# Fitting a minibinder to a WXG100 protein

The starting design is a 70-residue minibinder with two helices joined by a loop. Both lie against the helices of its target, a WXG100 family type VII secretion target from Chloroflexota.

Target sequence: MTEITVVDFNATESGAMTLIDVFENLQKQIAMIAFAMDHISETGRGEWIEALQDDMENLMDQIDNASVVAVELSEFLLNMVVTFRGYLTVDDDFGEDF

Starting design: MKLEEIKEALAEAVENIEDAVKEIEDTIEEALENGDDKDLAEELAGIVAEIASQVSKISYLLVDSSEEEE

Co-folded model of the target and the binder:
């Protein structure tokens, strides 16, 4: 009795891959800021740098928290795609019935 | 864990990232207004703009999938 909406598995897979790519790029940008801030700390440049260090620590924490959830979502989506494609490769009944 | 629960958790996490990015943008903008280390502040502003751009891609993915649920 349950009808399953056909999922566009290409779009779903693309979305899952985009999600992972975003977090990889975020890690790269954080590393660039951290590297630049190491040089600033050596010069002792002032109060706005100390505020920035605190802000960056919070940003890194939030990105780490989000990445855990993003991995869960990506794995869920990719597992869904694998399962759906498995149905399409089965030579038995197509599964259209009531 | 269900897909909708995971999507909601990610949306909340993204909102927290957006708040953190905004705090950094405000700090950098204040440095630019004061003239403190202008070259460095401009470099950091460019990096943070790229971070904001990447975060927006996540928000777009979540909004797009949510529009199908009414």
């Amino acid at each position: 009795m349950t009808e399953i909406t056909v999922v566009d598995f290409n779009a779903t897979e693309s979305g899952a891959m985009t999600l992972i790519d975003v977090f990889e790029n975020l890690q790269k940008q954080i590393a660039m800021i951290a590297f630049a801030m190491d040089h600033i700390s050596e010069t002792g440049r002032g109060e706005w740098i100390e505020a920035l260090q605190d802000d960056m620590e919070n940003l890194m924490d939030q990105i780490d928290n989000a990445s855990v959830v993003a991995v869960e979502l990506s794995e869920f989506l990719l597992n869904m795609v694998v399962t759906f494609r498995g149905y399409l490769t089965v030579d038995d009944d197509f599964g259209e019935d009531f | 864990m269900k897909l909708e629960e995971i999507k909601e958790a990610l949306a909340e996490a993204v909102e927290n990232i957006e708040d953190a990015v905004k705090e950094i943008e405000d700090t950098i903008e204040e440095a630019l207004e004061n003239g403190d280390d202008k070259d460095l502040a401009e470099e950091l502003a460019g990096i943070v703009a790229e971070i904001a751009s990447q975060v927006s891609k996540i928000s777009y993915l979540l909004v797009d999938s949510s529009e199908e649920e009414e």

The binder's first helix follows the target from F76 past V69 and L59 to W48. The loop sits by the target's W48 and R45, and the second helix returns along I40, I33, L26 and L19. All the structures and outcomes we discuss are computed from modelled interfaces, and none is measured.

## L3→K and N16→E

We begin on the first helix, where L3 rests on the target's F76 and N16 on its Q62. With L3→K and N16→E, predicted binding is greatly reduced. Both new residues keep those partners, but the binder's D37 loses its salt bridge to the target's R45. Lysine may suit an aromatic ring less well than leucine, though these contacts hardly explain so large a drop.

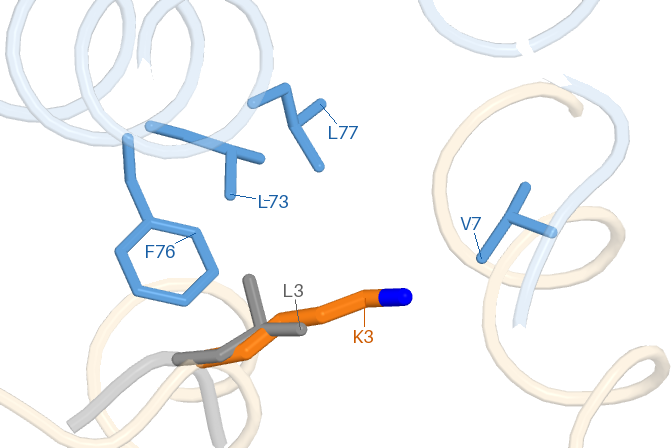
L3→K near the target's L73, F76 and L77, with the old side chain gray, the new one orange and target residues blue. Throughout, dashed lines are the polar contacts of just the one model drawn; the discussion ignores those that don't recur across predictions.

## A13→P, L44→E and I51→V

The binder's A13 meets the target's A66, L44 meets I33 and W48, and I51 meets L26 and Q29. Combining A13→P, L44→E and I51→V gives a design that ranks far worse. E44 now lies against the target's I40 and M56, while the binder's L3 loses F76. A charge among hydrophobic groups is probably costly, and proline may distort the first helix.

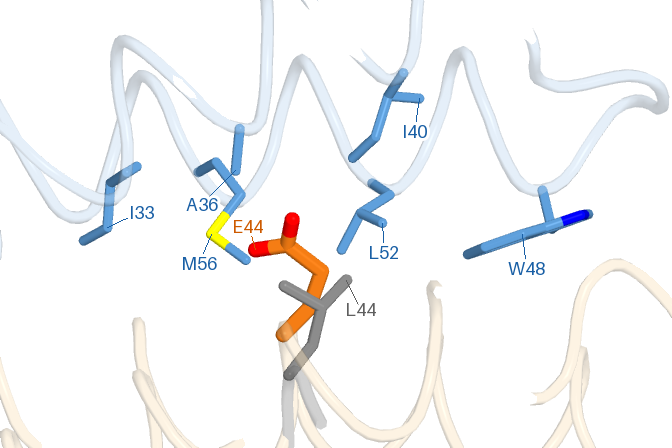
L44→E among the target's I33, I40, W48 and M56.

## I6→Y, D37→Y and L40→I

The binder's I6 touches the target's E72, L73 and F76. D37 forms a salt bridge with R45 and a hydrogen bond with W48, and L40 contacts the target's I40 and W48. The design carrying I6→Y, D37→Y and L40→I is a much poorer predicted binder. It has no reliable modelled placement, so crowding by tyrosine and loss of the salt bridge are only guesses.

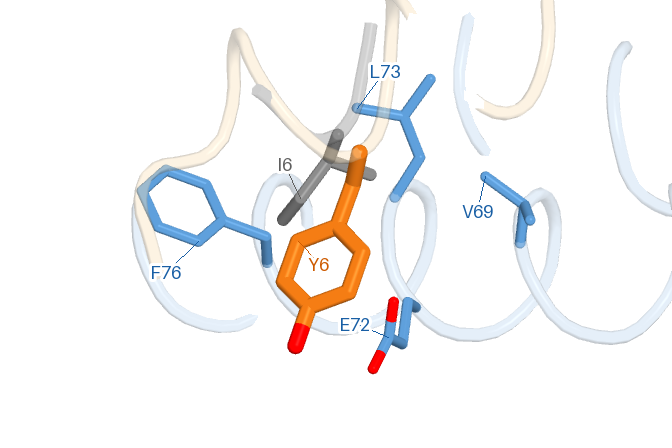
I6→Y, overlaid on the earlier design's pose, near the target's E72, L73 and F76.

## K2→S, I24→T and I58→V

The binder's K2 has no lasting contact, I24 touches the target's L52, D55, M56 and L59, and I58 touches L19, V22 and F23. Together, K2→S, I24→T and I58→V are computed to be favorable, and this becomes the best design so far. T24 keeps D55 and M56, V58 keeps L19 and V22, and the binder's L44 gains L52. Smaller side chains may let the helices settle better, but we cannot credit any single substitution.

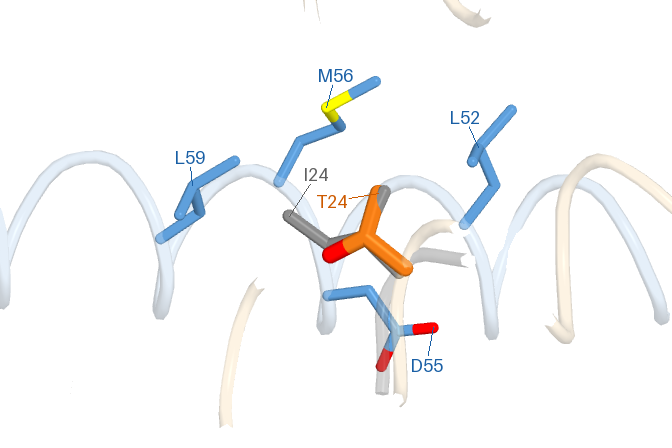
I24→T beside the target's L52, D55, M56 and L59.

## I6→L and K7→N

Building on that design, we return to I6, against the target's E72, L73 and F76, and K7, against L73. After I6→L and K7→N, predicted binding is essentially unchanged, and neither is kept. L6 retains the same partners, while N7 only grazes L73. Leucine appears to be an adequate stand-in for isoleucine here.

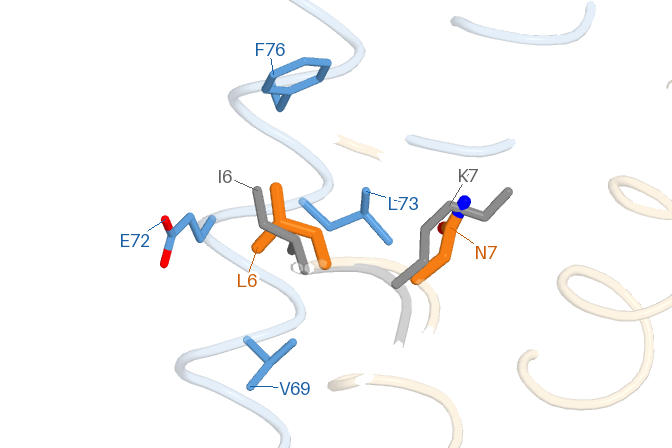
I6→L and K7→N near the target's E72, L73 and F76.

## L10→Y, A20→E and L40→V

The binder's L10 sits on the target's V69 and A70, A20 on L59, and L40 on I40. Substituting L10→Y, A20→E and L40→V makes the design rank worse. Y10 reaches further, adding the target's L19, F23 and L73, but E20 comes close to its negatively charged D55. Repulsion may outweigh the extra contact, or the ring may fit poorly.

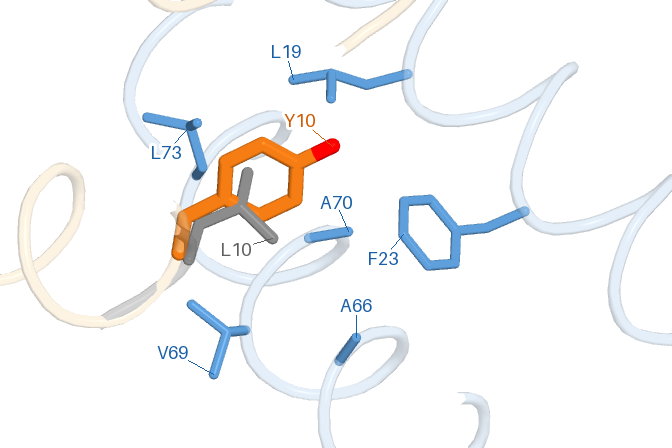
L10→Y among the target's L19, F23, V69, A70 and L73.

## E23→Y, L44→K and I47→P

The binder's E23 lies near the target's like-charged D55, L44 now touches L52 and M56, and I47 covers Q29, M32 and I33. The combination E23→Y, L44→K and I47→P is computed to be strongly unfavorable. Y23 and K44 make only glancing contacts, and P47 keeps just I33. Any relief of repulsion is probably overwhelmed by a charge in a hydrophobic patch and a proline within a helix.

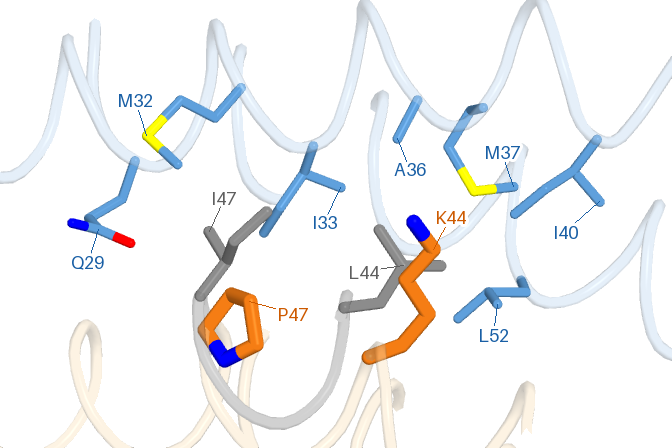
L44→K and I47→P near the target's Q29, I33, I40 and L52.

## M1→L and I6→L

The binder's M1 brushes the target's E72 and F76, beside the patch that I6 covers. With M1→L and I6→L, the design ranks about level with the best design so far and is set aside. Both leucines keep the earlier contacts, as we might expect when one hydrophobic side chain replaces another of similar size.

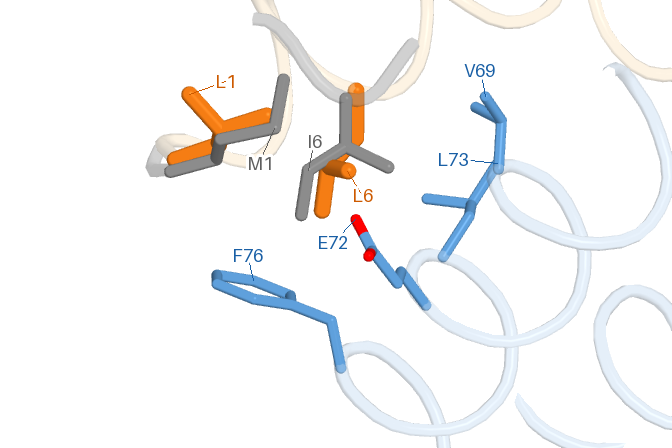
M1→L and I6→L near the target's E72, L73 and F76.

## A9→S, L10→S and L40→A

The binder's A9 and L10 share the target's V69, L10 also touches A70, and L40 meets I40. Predicted binding is sharply reduced by A9→S, L10→S and L40→A. S9 and A40 keep their partners, but S10 only skims V69 and L73. Small or polar side chains likely leave this hydrophobic surface poorly covered.

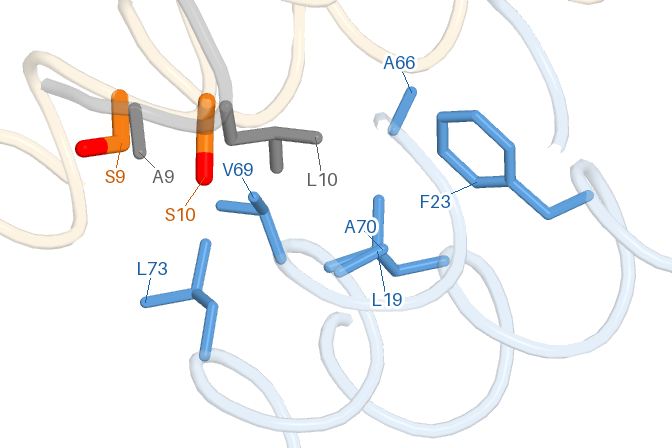
A9→S and L10→S near the target's V69, A70 and L73.

## D36→I and Q54→N

In the loop, D36 lightly touches the target's W48, while the binder's Q54 lies along N25 and L26. D36→I with Q54→N yields a poorer predicted binder. I36 just reaches L52, and N54 gives up N25 while hydrogen bonding to Q29. The binder's E50 loses Q29, so the new bond may simply displace an existing interaction.

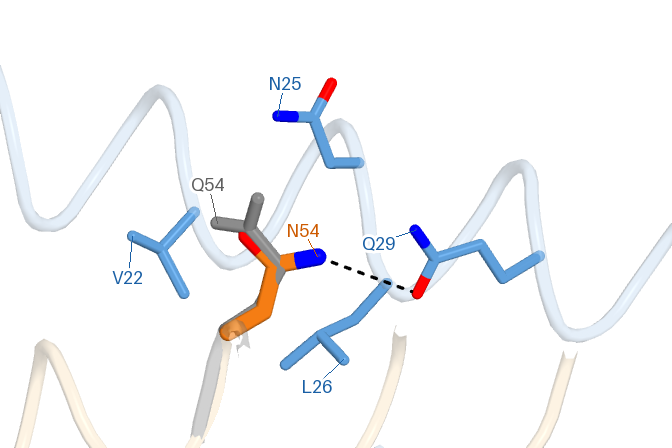
Q54→N beside the target's N25, L26 and Q29.

## I17→T, T27→F and L40→F

The binder's I17 contacts the target's Q62, I63 and A66. T27 touches A51 and L52 and hydrogen bonds to D55, and L40 meets I40. The design with I17→T, T27→F and L40→F ranks far worse. F40 spreads from the target's A36 to L52, but F27 loses the hydrogen bond, and T17 trades its packing for a bond to the backbone of Q62. The added aromatic contact apparently cannot make up for these losses.

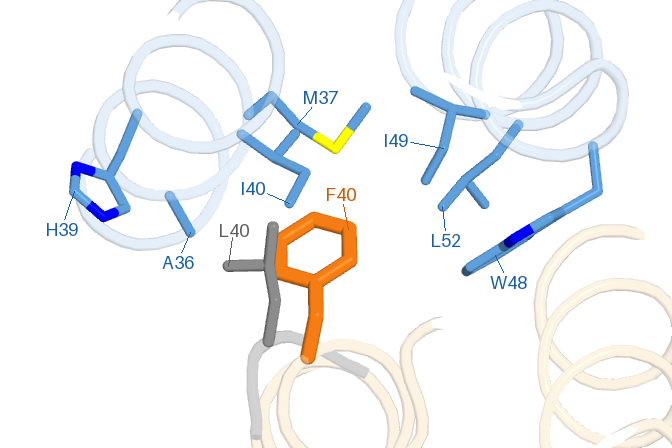
L40→F among the target's A36, M37, I40, W48 and L52.

## V21→F and T24→K

The binder's V21 grazes the target's L59, and T24 touches D55 and M56. V21→F and T24→K are computed to be highly unfavorable. No dependable pose emerges. Lysine might in principle pair with D55, but these larger side chains may lack room between the helices.

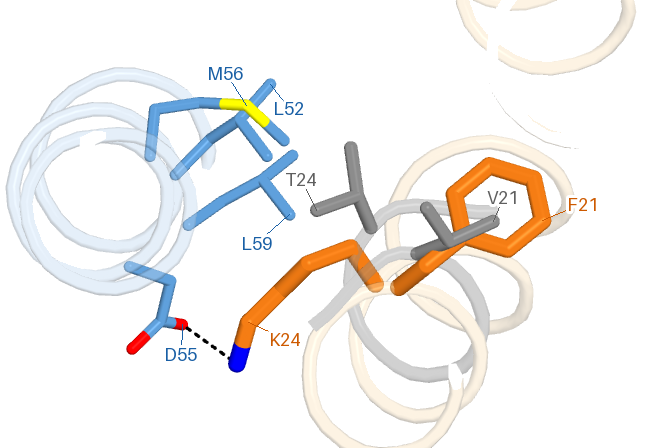
V21→F and T24→K near the target's D55, M56 and L59.

## K38→V, I47→D and Q54→N

The binder's K38 has no regular partner, I47 covers the target's Q29, M32 and I33, and Q54 meets N25 and L26. Under K38→V, I47→D and Q54→N, predicted binding is greatly reduced. N54 again hydrogen bonds to Q29, and D47 retains only I33. The drop exceeds that of the earlier N54 design, which suggests, without isolating it, a cost for aspartate on this hydrophobic patch.

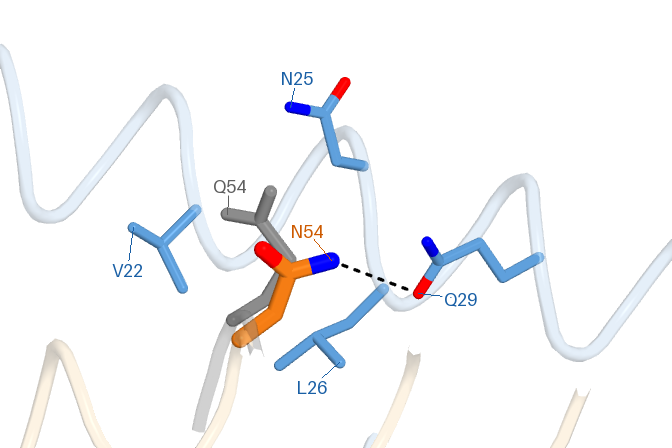
Q54→N near the target's V22, N25, L26 and Q29.

## L10→M, D37→F and V55→M

The binder's L10 touches the target's V69 and A70, D37 touches W48 and pairs with R45, and V55 rests on L26. L10→M, D37→F and V55→M produce a far poorer predicted binder. Its placement is too uncertain for us to read contacts. As with D37→Y, an aromatic ring replaces the salt-bridging residue, but the accompanying substitutions could equally be responsible.

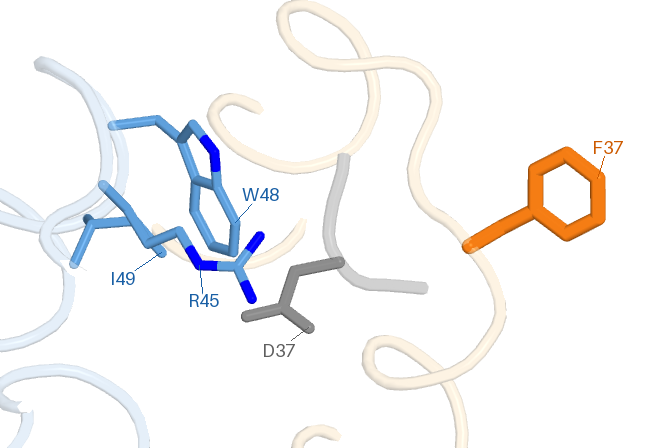
D37→F, overlaid on the earlier design's pose, near the target's R45, W48 and I49.

## L44→I, V48→D and E50→F

On the second helix, L44 contacts the target's L52 and M56, V48 brushes M56, and E50 meets Q29. L44→I, V48→D and E50→F leave predicted binding about the same and are not carried forward. I44 keeps its partners, D48 grazes L59, and F50 adds N25. Unlike glutamate or lysine, isoleucine preserves the hydrophobic character of position 44, which may be why it is tolerated.

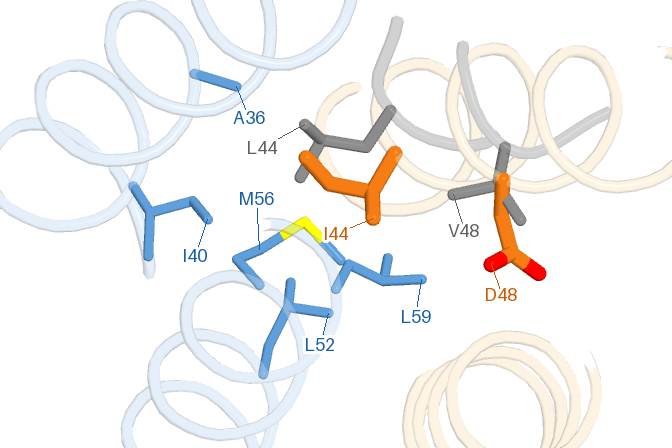
L44→I and V48→D near the target's L52, M56 and L59.

## E50→R and E67→K

The binder's E50 lies against the target's Q29, while E67 has no persistent contact. With the charge reversals E50→R and E67→K, the design ranks neither better nor worse, and we keep the best design so far. R50 hydrogen bonds to Q29, but a bond at the rim probably gains little because water competes for it.

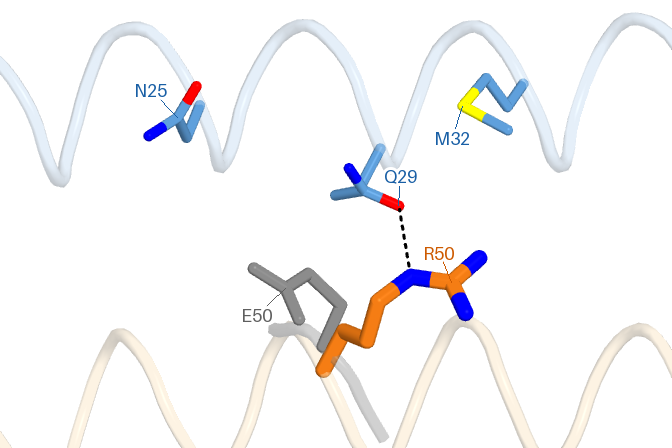
E50→R beside the target's N25, Q29 and M32.

## E23→T and D36→M

The binder's E23 still sits near the target's negative D55, and D36 only brushes W48. With E23→T and D36→M, predicted binding is improved, giving a new best design so far. T23 removes the like-charge pairing, and M36 settles against the target's W48 and L52. Either could account for the gain. Flexible methionine may reach this patch better than isoleucine, which only grazed L52.

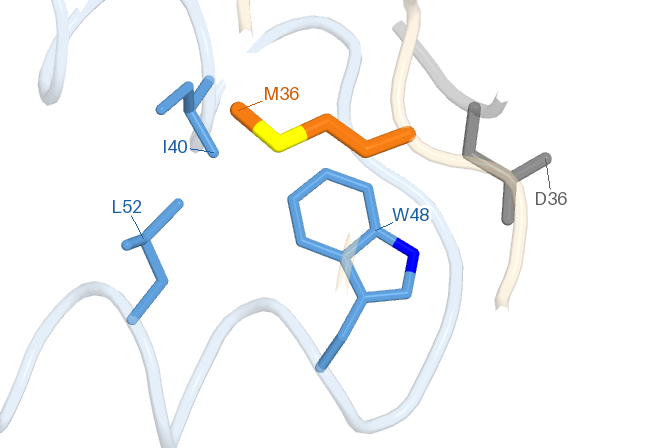
D36→M beside the target's I40, W48 and L52.

## M1→R and I6→L

In this updated design, M1 grazes the target's F76, and I6 touches E72, L73 and F76. Predicted binding is practically unchanged by M1→R and I6→L, so neither is retained. L6 holds the same contacts and R1 forms a salt bridge with E72. Such a pair at a mobile chain end is probably worth little.

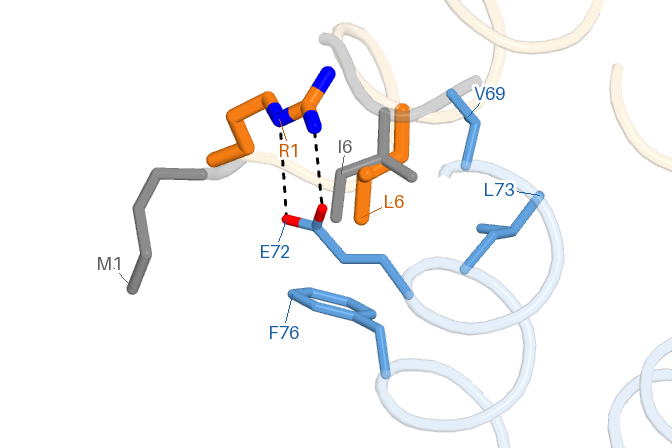
M1→R and I6→L beside the target's E72, L73 and F76.

## What this target wants from a binder

The best design overall carries K2→S, E23→T, I24→T, D36→M and I58→V. It is a better predicted binder than the start, with a confidently modelled interface.

Final design: MSLEEIKEALAEAVENIEDAVKTTEDTIEEALENGMDKDLAEELAGIVAEIASQVSKVSYLLVDSSEEEE

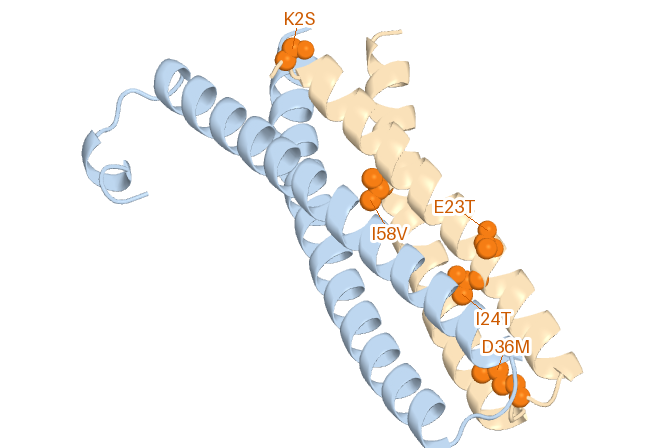
The final complex, with the target pale blue, the binder pale orange and side chains that differ from the start as orange spheres.

The predictions favor a long hydrophobic face of moderately sized side chains, although substitutions came in groups and individual roles remain inferences. On the first helix, L3, isoleucine or leucine at position 6, L10 and I17 cover the target from F76 to I63. On the second, L40, leucine or isoleucine at 44, I47, I51 and V58 follow it from I40 and M56 to L19.

Near the target's D55, the predictions favor small, neutral residues: A20, T23, T24 and the hydrogen-bonding T27. In the loop they favor methionine at 36, against the target's W48 and L52, and keeping D37. Glutamine is preferred to asparagine at binder position 54, while positions 1 and 50 tolerate varied chemistry.

The predictions argue against helical prolines, charges at binder positions 44 and 47, acidic residues near the target's D55, and bulky replacements in the closely packed interface. An extra contact or hydrogen bond is not in itself enough to improve predicted binding.